Student: What is the target, and where does the antibody sit on it?

Tutor: It is a Myb-like domain-containing protein from Phytophthora parasitica. The antibody Fv covers helical stretches and neighbouring loops, a site that mixes valines with polar and charged residues. All structures and binding effects here are computed, not measured.

Student: The target sequence is: MASPPSTRATRGRGRPRNQDVDAVAASWNDEDVRVLFELRYKTMATRFEGAKTSKQVNEAWSLVASQLCVNRVKVFTTTQCRAKMG

The starting antibody is: VH: QVQLQQSGPRLVRPSQTLSLTCAISGDSASITSSIWSWIRQSPSRGLEWLGRTHFFLYWLNDYAVSVKSRITVNPDTSRNQFTLQLNSVTPEDTALYYCARILFGPDGLREAFDYWGQGTLVTVSS VL: QSALTQPASVSGSPGQSITISCTGTSSDIGAYDFVSWYQQHPDKAPKVLLYEVSKRASGVSSRFSGSKSGNTASLTISGLQAEDQADYHCSSLTNDGDLVFGGGTKLTVL

The two are predicted to dock like this:
Amino acid sequence: MASPPSTRATRGRGRPRNQDVDAVAASWNDEDVRVLFELRYKTMATRFEGAKTSKQVNEAWSLVASQLCVNRVKVFTTTQCRAKMG
Amino acid sequence: QVQLQQSGPRLVRPSQTLSLTCAISGDSASITSSIWSWIRQSPSRGLEWLGRTHFFLYWLNDYAVSVKSRITVNPDTSRNQFTLQLNSVTPEDTALYYCARILFGPDGLREAFDYWGQGTLVTVSS
Amino acid sequence: QSALTQPASVSGSPGQSITISCTGTSSDIGAYDFVSWYQQHPDKAPKVLLYEVSKRASGVSSRFSGSKSGNTASLTISGLQAEDQADYHCSSLTNDGDLVFGGGTKLTVL
């Protein structure tokens, strides 16, 4: 079945697992949202400021999602993290 | 290697607070370097995860729904230990209590327990 | 009772294979591939056997294997030995971040 937040993304032909289709809807509590905010705007701020391409922006969000999953002991995809921040 | 040494009273009266301590030792074993949990075991309920404490950006605590209103897990960085406090106990809280460390998997995910304390049998009785 | 359902007991003879099931819901076993199995001998703390459904912990024999289908995970022990007689527990991460356990299975080696 699906792997953790490598999430994968993306449904390229060299990568058969479709995590976004199989993903359970995220169960966000207040602490998850606070940590997401801290990761996006404080911990990873310079990565986002330095990102010049959409690939670099997506890589930054992938790191946010990875750190969130490890530290909240929950699964959130890169897509779910971006969507939550709007 | 990491070692978890438990201590605390083994008999607690109903309506009182159960309090247990888990001391962490071993090579590079710091309370801020991992995620630490309390788990209990009884014949009627088996193993039951109670909660965890974790330092990331600030202290994070997560508690099982079944005990959330009564539980506190407190880290103590100066003594490299963490405690369990369970308020308003009843005989249903009689169990063997364990502290444990969450296993860090190869993908950075944490979902299993690789080091366990020795266990403390706590009896709640008048 | 337990969040995950295991059979209360199973038995097998030396050399046989046995399978212990662990059934949950779409919010735990069905949600992710974060199922673990523990072996517990009398008067000892549990010892992790498998994590992430099928990955063996360090030093665990390849006789222990794991799988999952839908909301049910399975532990298979091949080539049963007397020392495998113990209690076996499954656990799963839930989508709320709780960790939940099965009720445990007593394996008797006849």

How do we tell their residues apart?

Tutor: H: marks the heavy chain and L: the light chain, while target residues have no prefix. Numbering is sequential along each chain.

Student: H:G108, in CDR-H3, only grazes V70. Hypothetically, would H:G108I make binding worse or better?

Tutor: Better, by prediction, so it is carried forward. Isoleucine also just grazes V70, but H:I102 and H:L109 now rest against V73, while H:H54 loses its hydrogen bond to the N71 backbone. Replacing a flexible glycine may steady the loop.

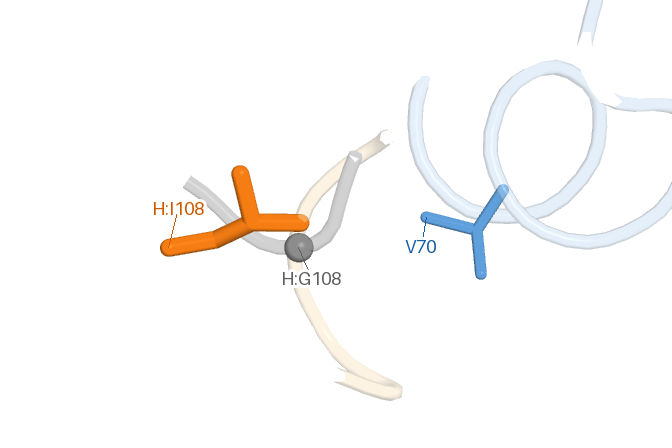
H:G108I beside V70, with the old side chain in gray, the new one in orange and target residues in blue. Throughout, dashed lines are the polar contacts of just the one model drawn; some don't hold up in repeat predictions, and the text doesn't count them.

Student: H:Y58, in CDR-H2, lies against R34 and hydrogen-bonds to it. How would you describe the impact of H:Y58D?

Tutor: Negligible, the predictions suggest, so tyrosine stays. Aspartate forms a salt bridge with R34, which may simply repay the contacts given up with the ring.

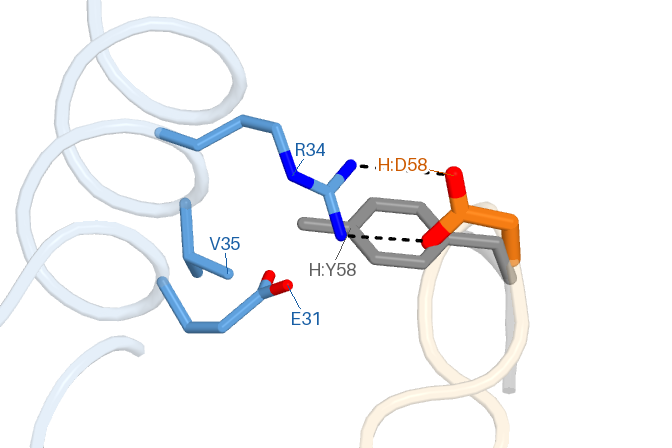
H:Y58D with E31, R34 and V35.

Student: H:H54, in the same loop, touches and hydrogen-bonds to N71. Does H:H54N help or hurt?

Tutor: It is predicted to help, and joins H:G108I in the best design so far. Asparagine bonds to the N71 backbone, and H:I35 gains contact with V73. The compact amide probably meets that backbone at a better angle than the ring can.

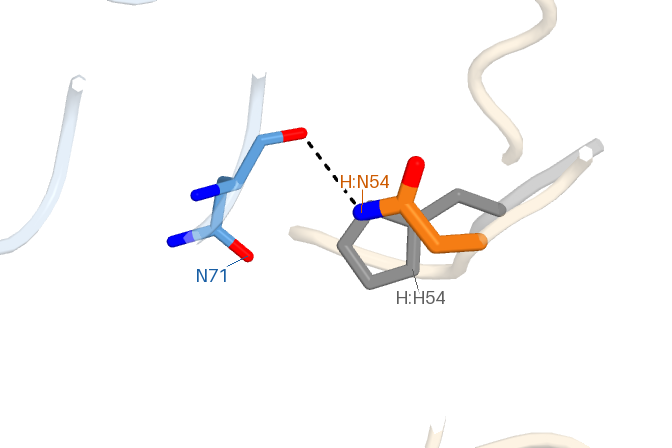
H:H54N beside N71.

Student: L:N95, in CDR-L3, brushes A25, S27 and K74. Does L:N95T leave binding unchanged?

Tutor: Yes, predicted binding is about the same, and asparagine stays. Threonine settles against V24 and H:F104 meets V70, but these contacts seem to add little.

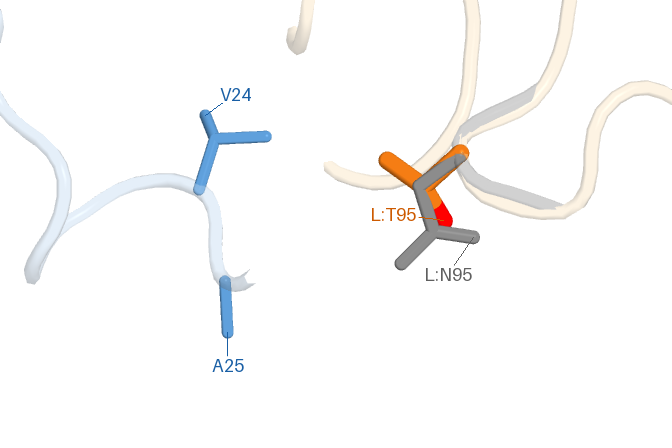
L:N95T with V24 and A25.

Student: H:F56, in CDR-H2, nestles against V35, L39 and N71. True or false: H:F56Q would impair recognition.

Tutor: True, predicted recognition is far worse, so phenylalanine stays. The antibody can no longer be placed reliably, which leaves its contacts unknown. A polar amide is probably a poor cover for this hydrophobic helical patch.

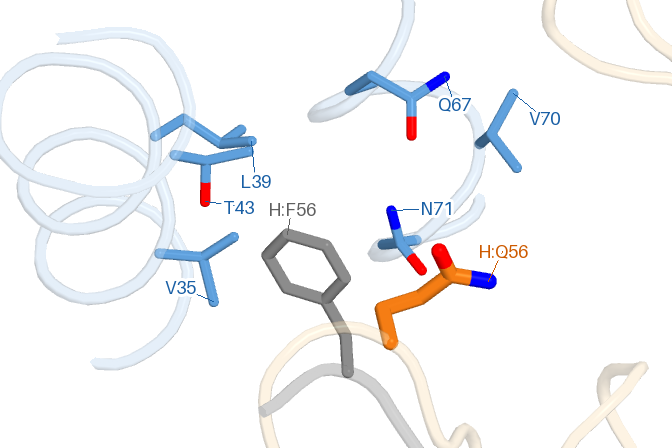
H:F56Q laid onto the earlier design's pose, with V35, L39, N71 and their neighbours.

Student: L:L93, in CDR-L3, rests on V73. Is L:L93W a gain-of-affinity substitution?

Tutor: No, computed affinity falls sharply, and it is dropped. Tryptophan still reaches V73, but the antibody shifts: H:I35 and H:I102 leave V73, and H:D107 loses its hydrogen bond to Q67. The large ring likely crowds a space that leucine fits.

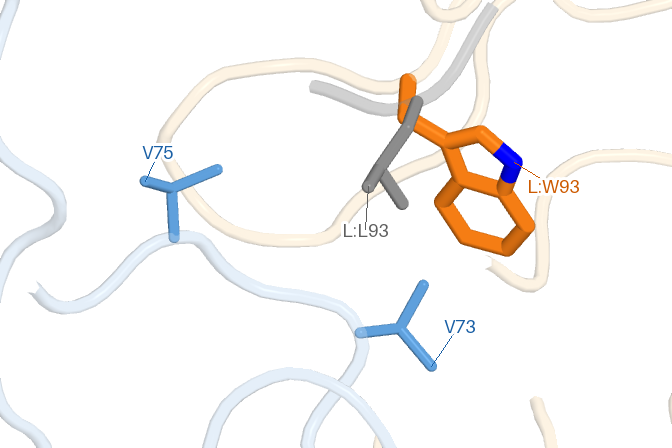
L:L93W with V73 and V75.

Student: H:F104, in CDR-H3, has no consistent target contact in the best design so far. Would H:F104K make binding worse or better?

Tutor: Better, as modelled, and it is kept alongside H:G108I and H:H54N. Lysine lies along V70 and hydrogen-bonds to N71, so its hydrocarbon stem and polar tip seem to suit these neighbours. H:N54 also gains a bond to N71, H:Y58 bonds to E31 and L:A31 meets V24, though H:I102 leaves V73.

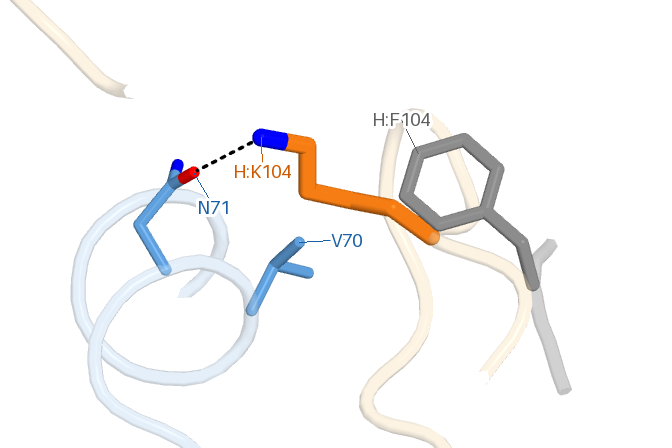
H:F104K with V70 and N71.

Student: L:F34, in CDR-L1, sits against V75. Does L:F34R leave binding unchanged?

Tutor: No, predicted binding drops steeply, so phenylalanine remains. Arginine finds no lasting partner, the antibody moves, and the bond from H:D107 to Q67 is lost. A charged group is probably unwelcome beside this valine.

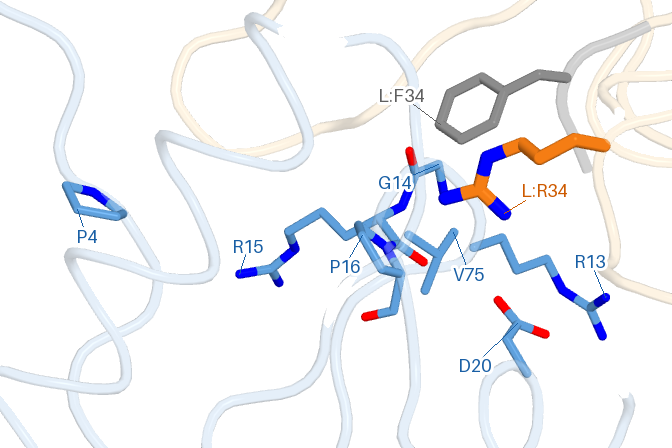
L:F34R with V75 and other target residues, including R13, R15 and D20.

Student: L:D98, in CDR-L3, makes no stable contact with the target. Does L:D98H help or hurt?

Tutor: Neither, by prediction, and it is not kept. Histidine also fails to engage the target. Elsewhere H:L109 meets K74, while hydrogen bonds to N71, Q67 and S27 disappear. The contacts do not explain why those losses cost so little.

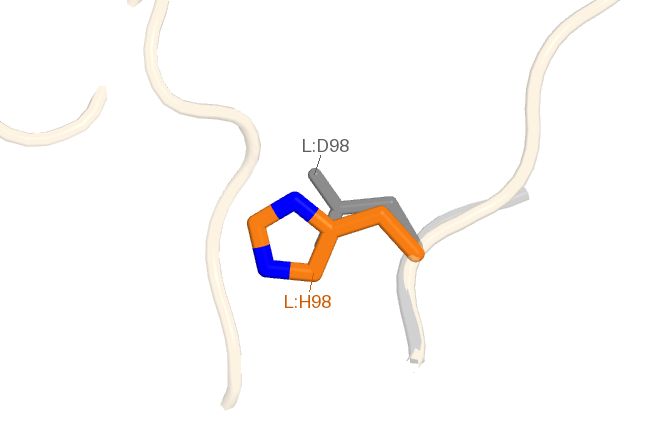
L:D98H, with no target residue close enough to draw.

Student: Back to H:F56, lying against V35, L39 and N71. Does H:F56D leave binding as it is?

Tutor: No, binding is expected to be far weaker, and the design is set aside. No dependable arrangement of the complex emerges. As with glutamine, the likely problem is lost hydrophobic cover, and burying a charge would be costly too.

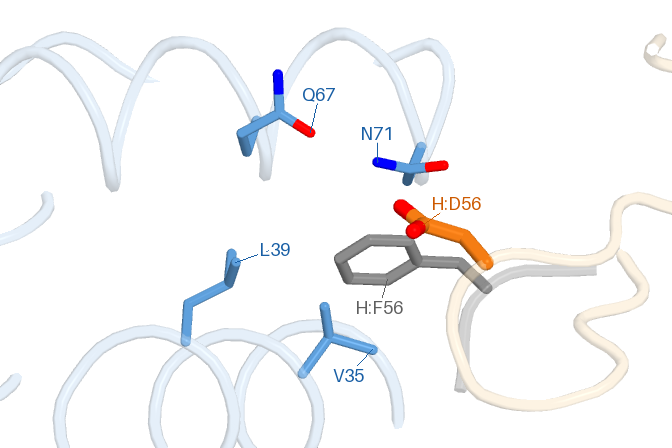
H:F56D laid onto the earlier design's pose, with V35, L39, Q67 and N71.

Student: L:N95 now rests against V24. True or false: in this background, L:N95T would impair recognition.

Tutor: False; modelled recognition stays steady, and asparagine is retained. Threonine keeps the V24 contact, its backbone hydrogen-bonds to that of S27, and H:L109 reaches K74. Either small polar residue seems adequate here.

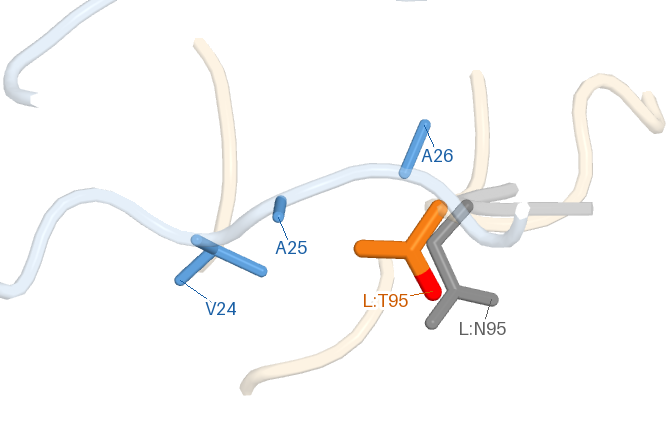
L:N95T with V24, A25 and A26.

Student: H:N54 hydrogen-bonds to the backbone and side chain of N71. Is H:N54S a gain-of-affinity substitution?

Tutor: No, it reduces predicted affinity, so asparagine stays. Serine hardly reaches N71. It is probably too short, whereas histidine has the reach but apparently a less suitable shape.

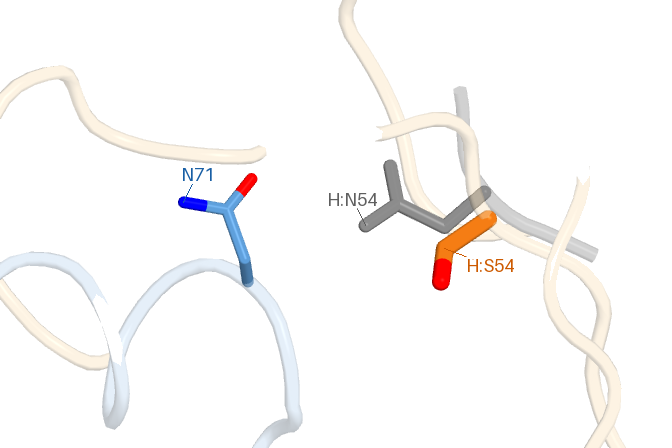
H:N54S beside N71.

Student: L:E52, in CDR-L2, has no regular partner on the target. Would L:E52H make binding worse or better?

Tutor: Neither, as computed, and glutamate stays. Histidine finds no partner either. H:L109 gains K74, while H:L60 leaves E31 and H:D107 loses its bond to Q67. The position probably lies too far out to matter much.

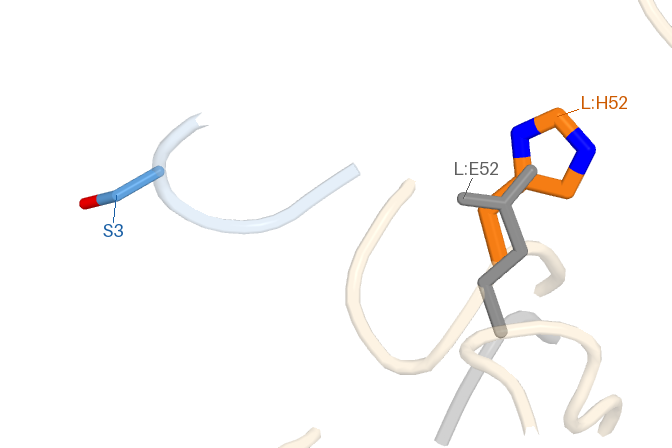
L:E52H with S3.

Student: Returning to L:F34 and its contact with V75, how would you describe the impact of L:F34L?

Tutor: Most likely negligible, going by the prediction, so it is not adopted. Leucine only skims V75, and L:A31 loses V24. Given the result with arginine, nonpolar character seems to matter more here than an aromatic ring.

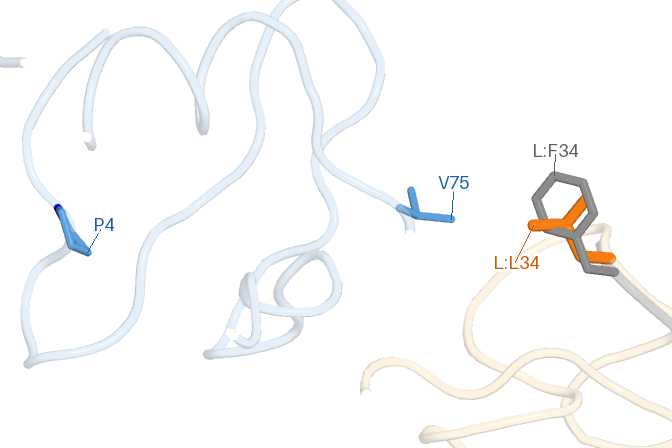
L:F34L with P4 and V75.

Student: L:Y32, also in CDR-L1, lies across V24 and V75. Does L:Y32W help or hurt?

Tutor: It hurts predicted binding, and tyrosine stays. Tryptophan touches the same valines, but the antibody is displaced and H:I35 loses V73. Making room for the larger ring may disturb the fit elsewhere.

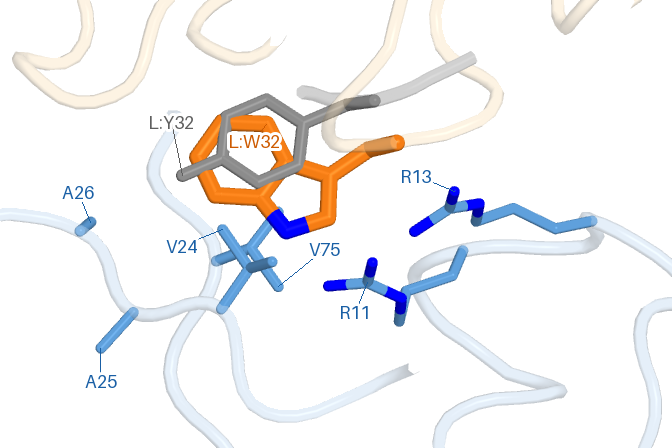
L:Y32W with V24, V75 and nearby target residues, including R11 and R13.

Student: H:G105, in CDR-H3, makes only glancing contact with V70. Does H:G105F leave binding unchanged?

Tutor: Yes, essentially unchanged in the prediction, so glycine remains. Phenylalanine engages V70 no more closely, and H:P106 and H:D107 lose their hydrogen bonds to Q67. That suggests those bonds contribute little.

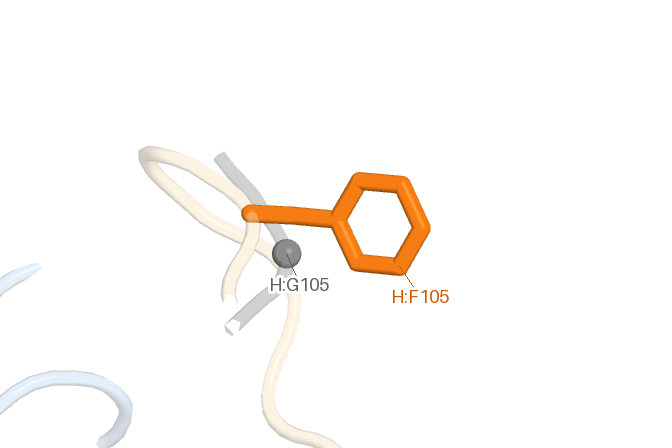
H:G105F, with no target residue near enough to show.

Student: H:R52, in CDR-H2, hydrogen-bonds to the R72 backbone and leans on V73. True or false: H:R52M would impair recognition.

Tutor: True, it is predicted to be severely impaired, so arginine stays. Methionine keeps the V73 contact and H:L109 meets V70, but the bond to R72 is gone. Arginine's polar head probably supplies an anchor that hydrophobic contact cannot replace.

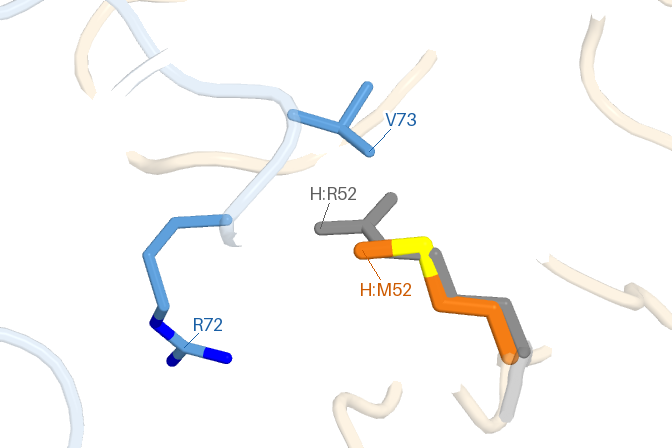
H:R52M with R72 and V73.

Student: H:D107, in CDR-H3, hydrogen-bonds to Q67. Is H:D107T a gain-of-affinity substitution?

Tutor: No, computed affinity is about the same, and aspartate stays. Threonine merely brushes S66, Q67 and V70, and H:I35 leaves V73. Meanwhile H:L109 meets K74, and L:Y32 and L:N95 bond to the backbones of V24 and S27, respectively. These may compensate, or the Q67 bond may just be dispensable.

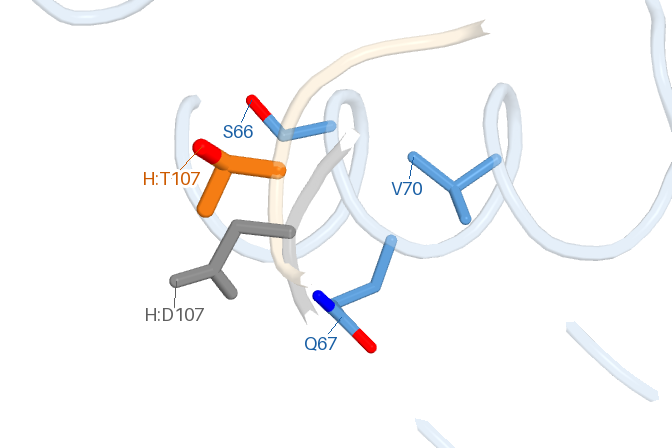
H:D107T with S66, Q67 and V70.

Student: Which design is best overall?

Tutor: The one combining H:H54N, H:F104K and H:G108I. It is predicted to bind far better than the start, and its interface is modelled with confidence.

Its sequence is: VH: QVQLQQSGPRLVRPSQTLSLTCAISGDSASITSSIWSWIRQSPSRGLEWLGRTNFFLYWLNDYAVSVKSRITVNPDTSRNQFTLQLNSVTPEDTALYYCARILKGPDILREAFDYWGQGTLVTVSS VL: QSALTQPASVSGSPGQSITISCTGTSSDIGAYDFVSWYQQHPDKAPKVLLYEVSKRASGVSSRFSGSKSGNTASLTISGLQAEDQADYHCSSLTNDGDLVFGGGTKLTVL

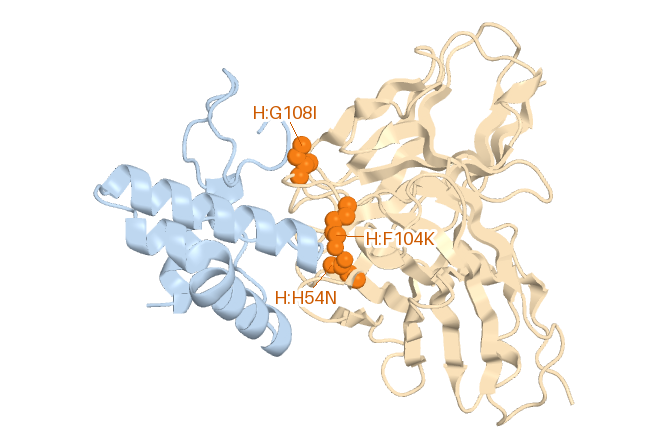
The final complex, with the target in pale blue, the antibody in pale orange and side chains that differ from the start as orange spheres.

Student: So what does this target want from a binder?

Tutor: The predictions favor well-fitted nonpolar side chains on its hydrophobic patches: H:F56 on V35 and L39, L:L93 on V73, L:Y32 across V24 and V75, and phenylalanine or leucine at L:34. Between those patches they favor polar groups with the reach to hydrogen-bond: H:R52 to the R72 backbone, and H:N54 and H:K104 to N71. Isoleucine is preferred to glycine at H:108, perhaps because it supports the loop.

They argue against polar or charged replacements at H:56, arginine at L:34, tryptophan at L:32 or L:93, shortening H:54 to serine and removing the polar head of H:R52. The substitutions at H:58, H:105, H:107, L:52, L:95 and L:98 make little predicted difference, even when they bring new contacts.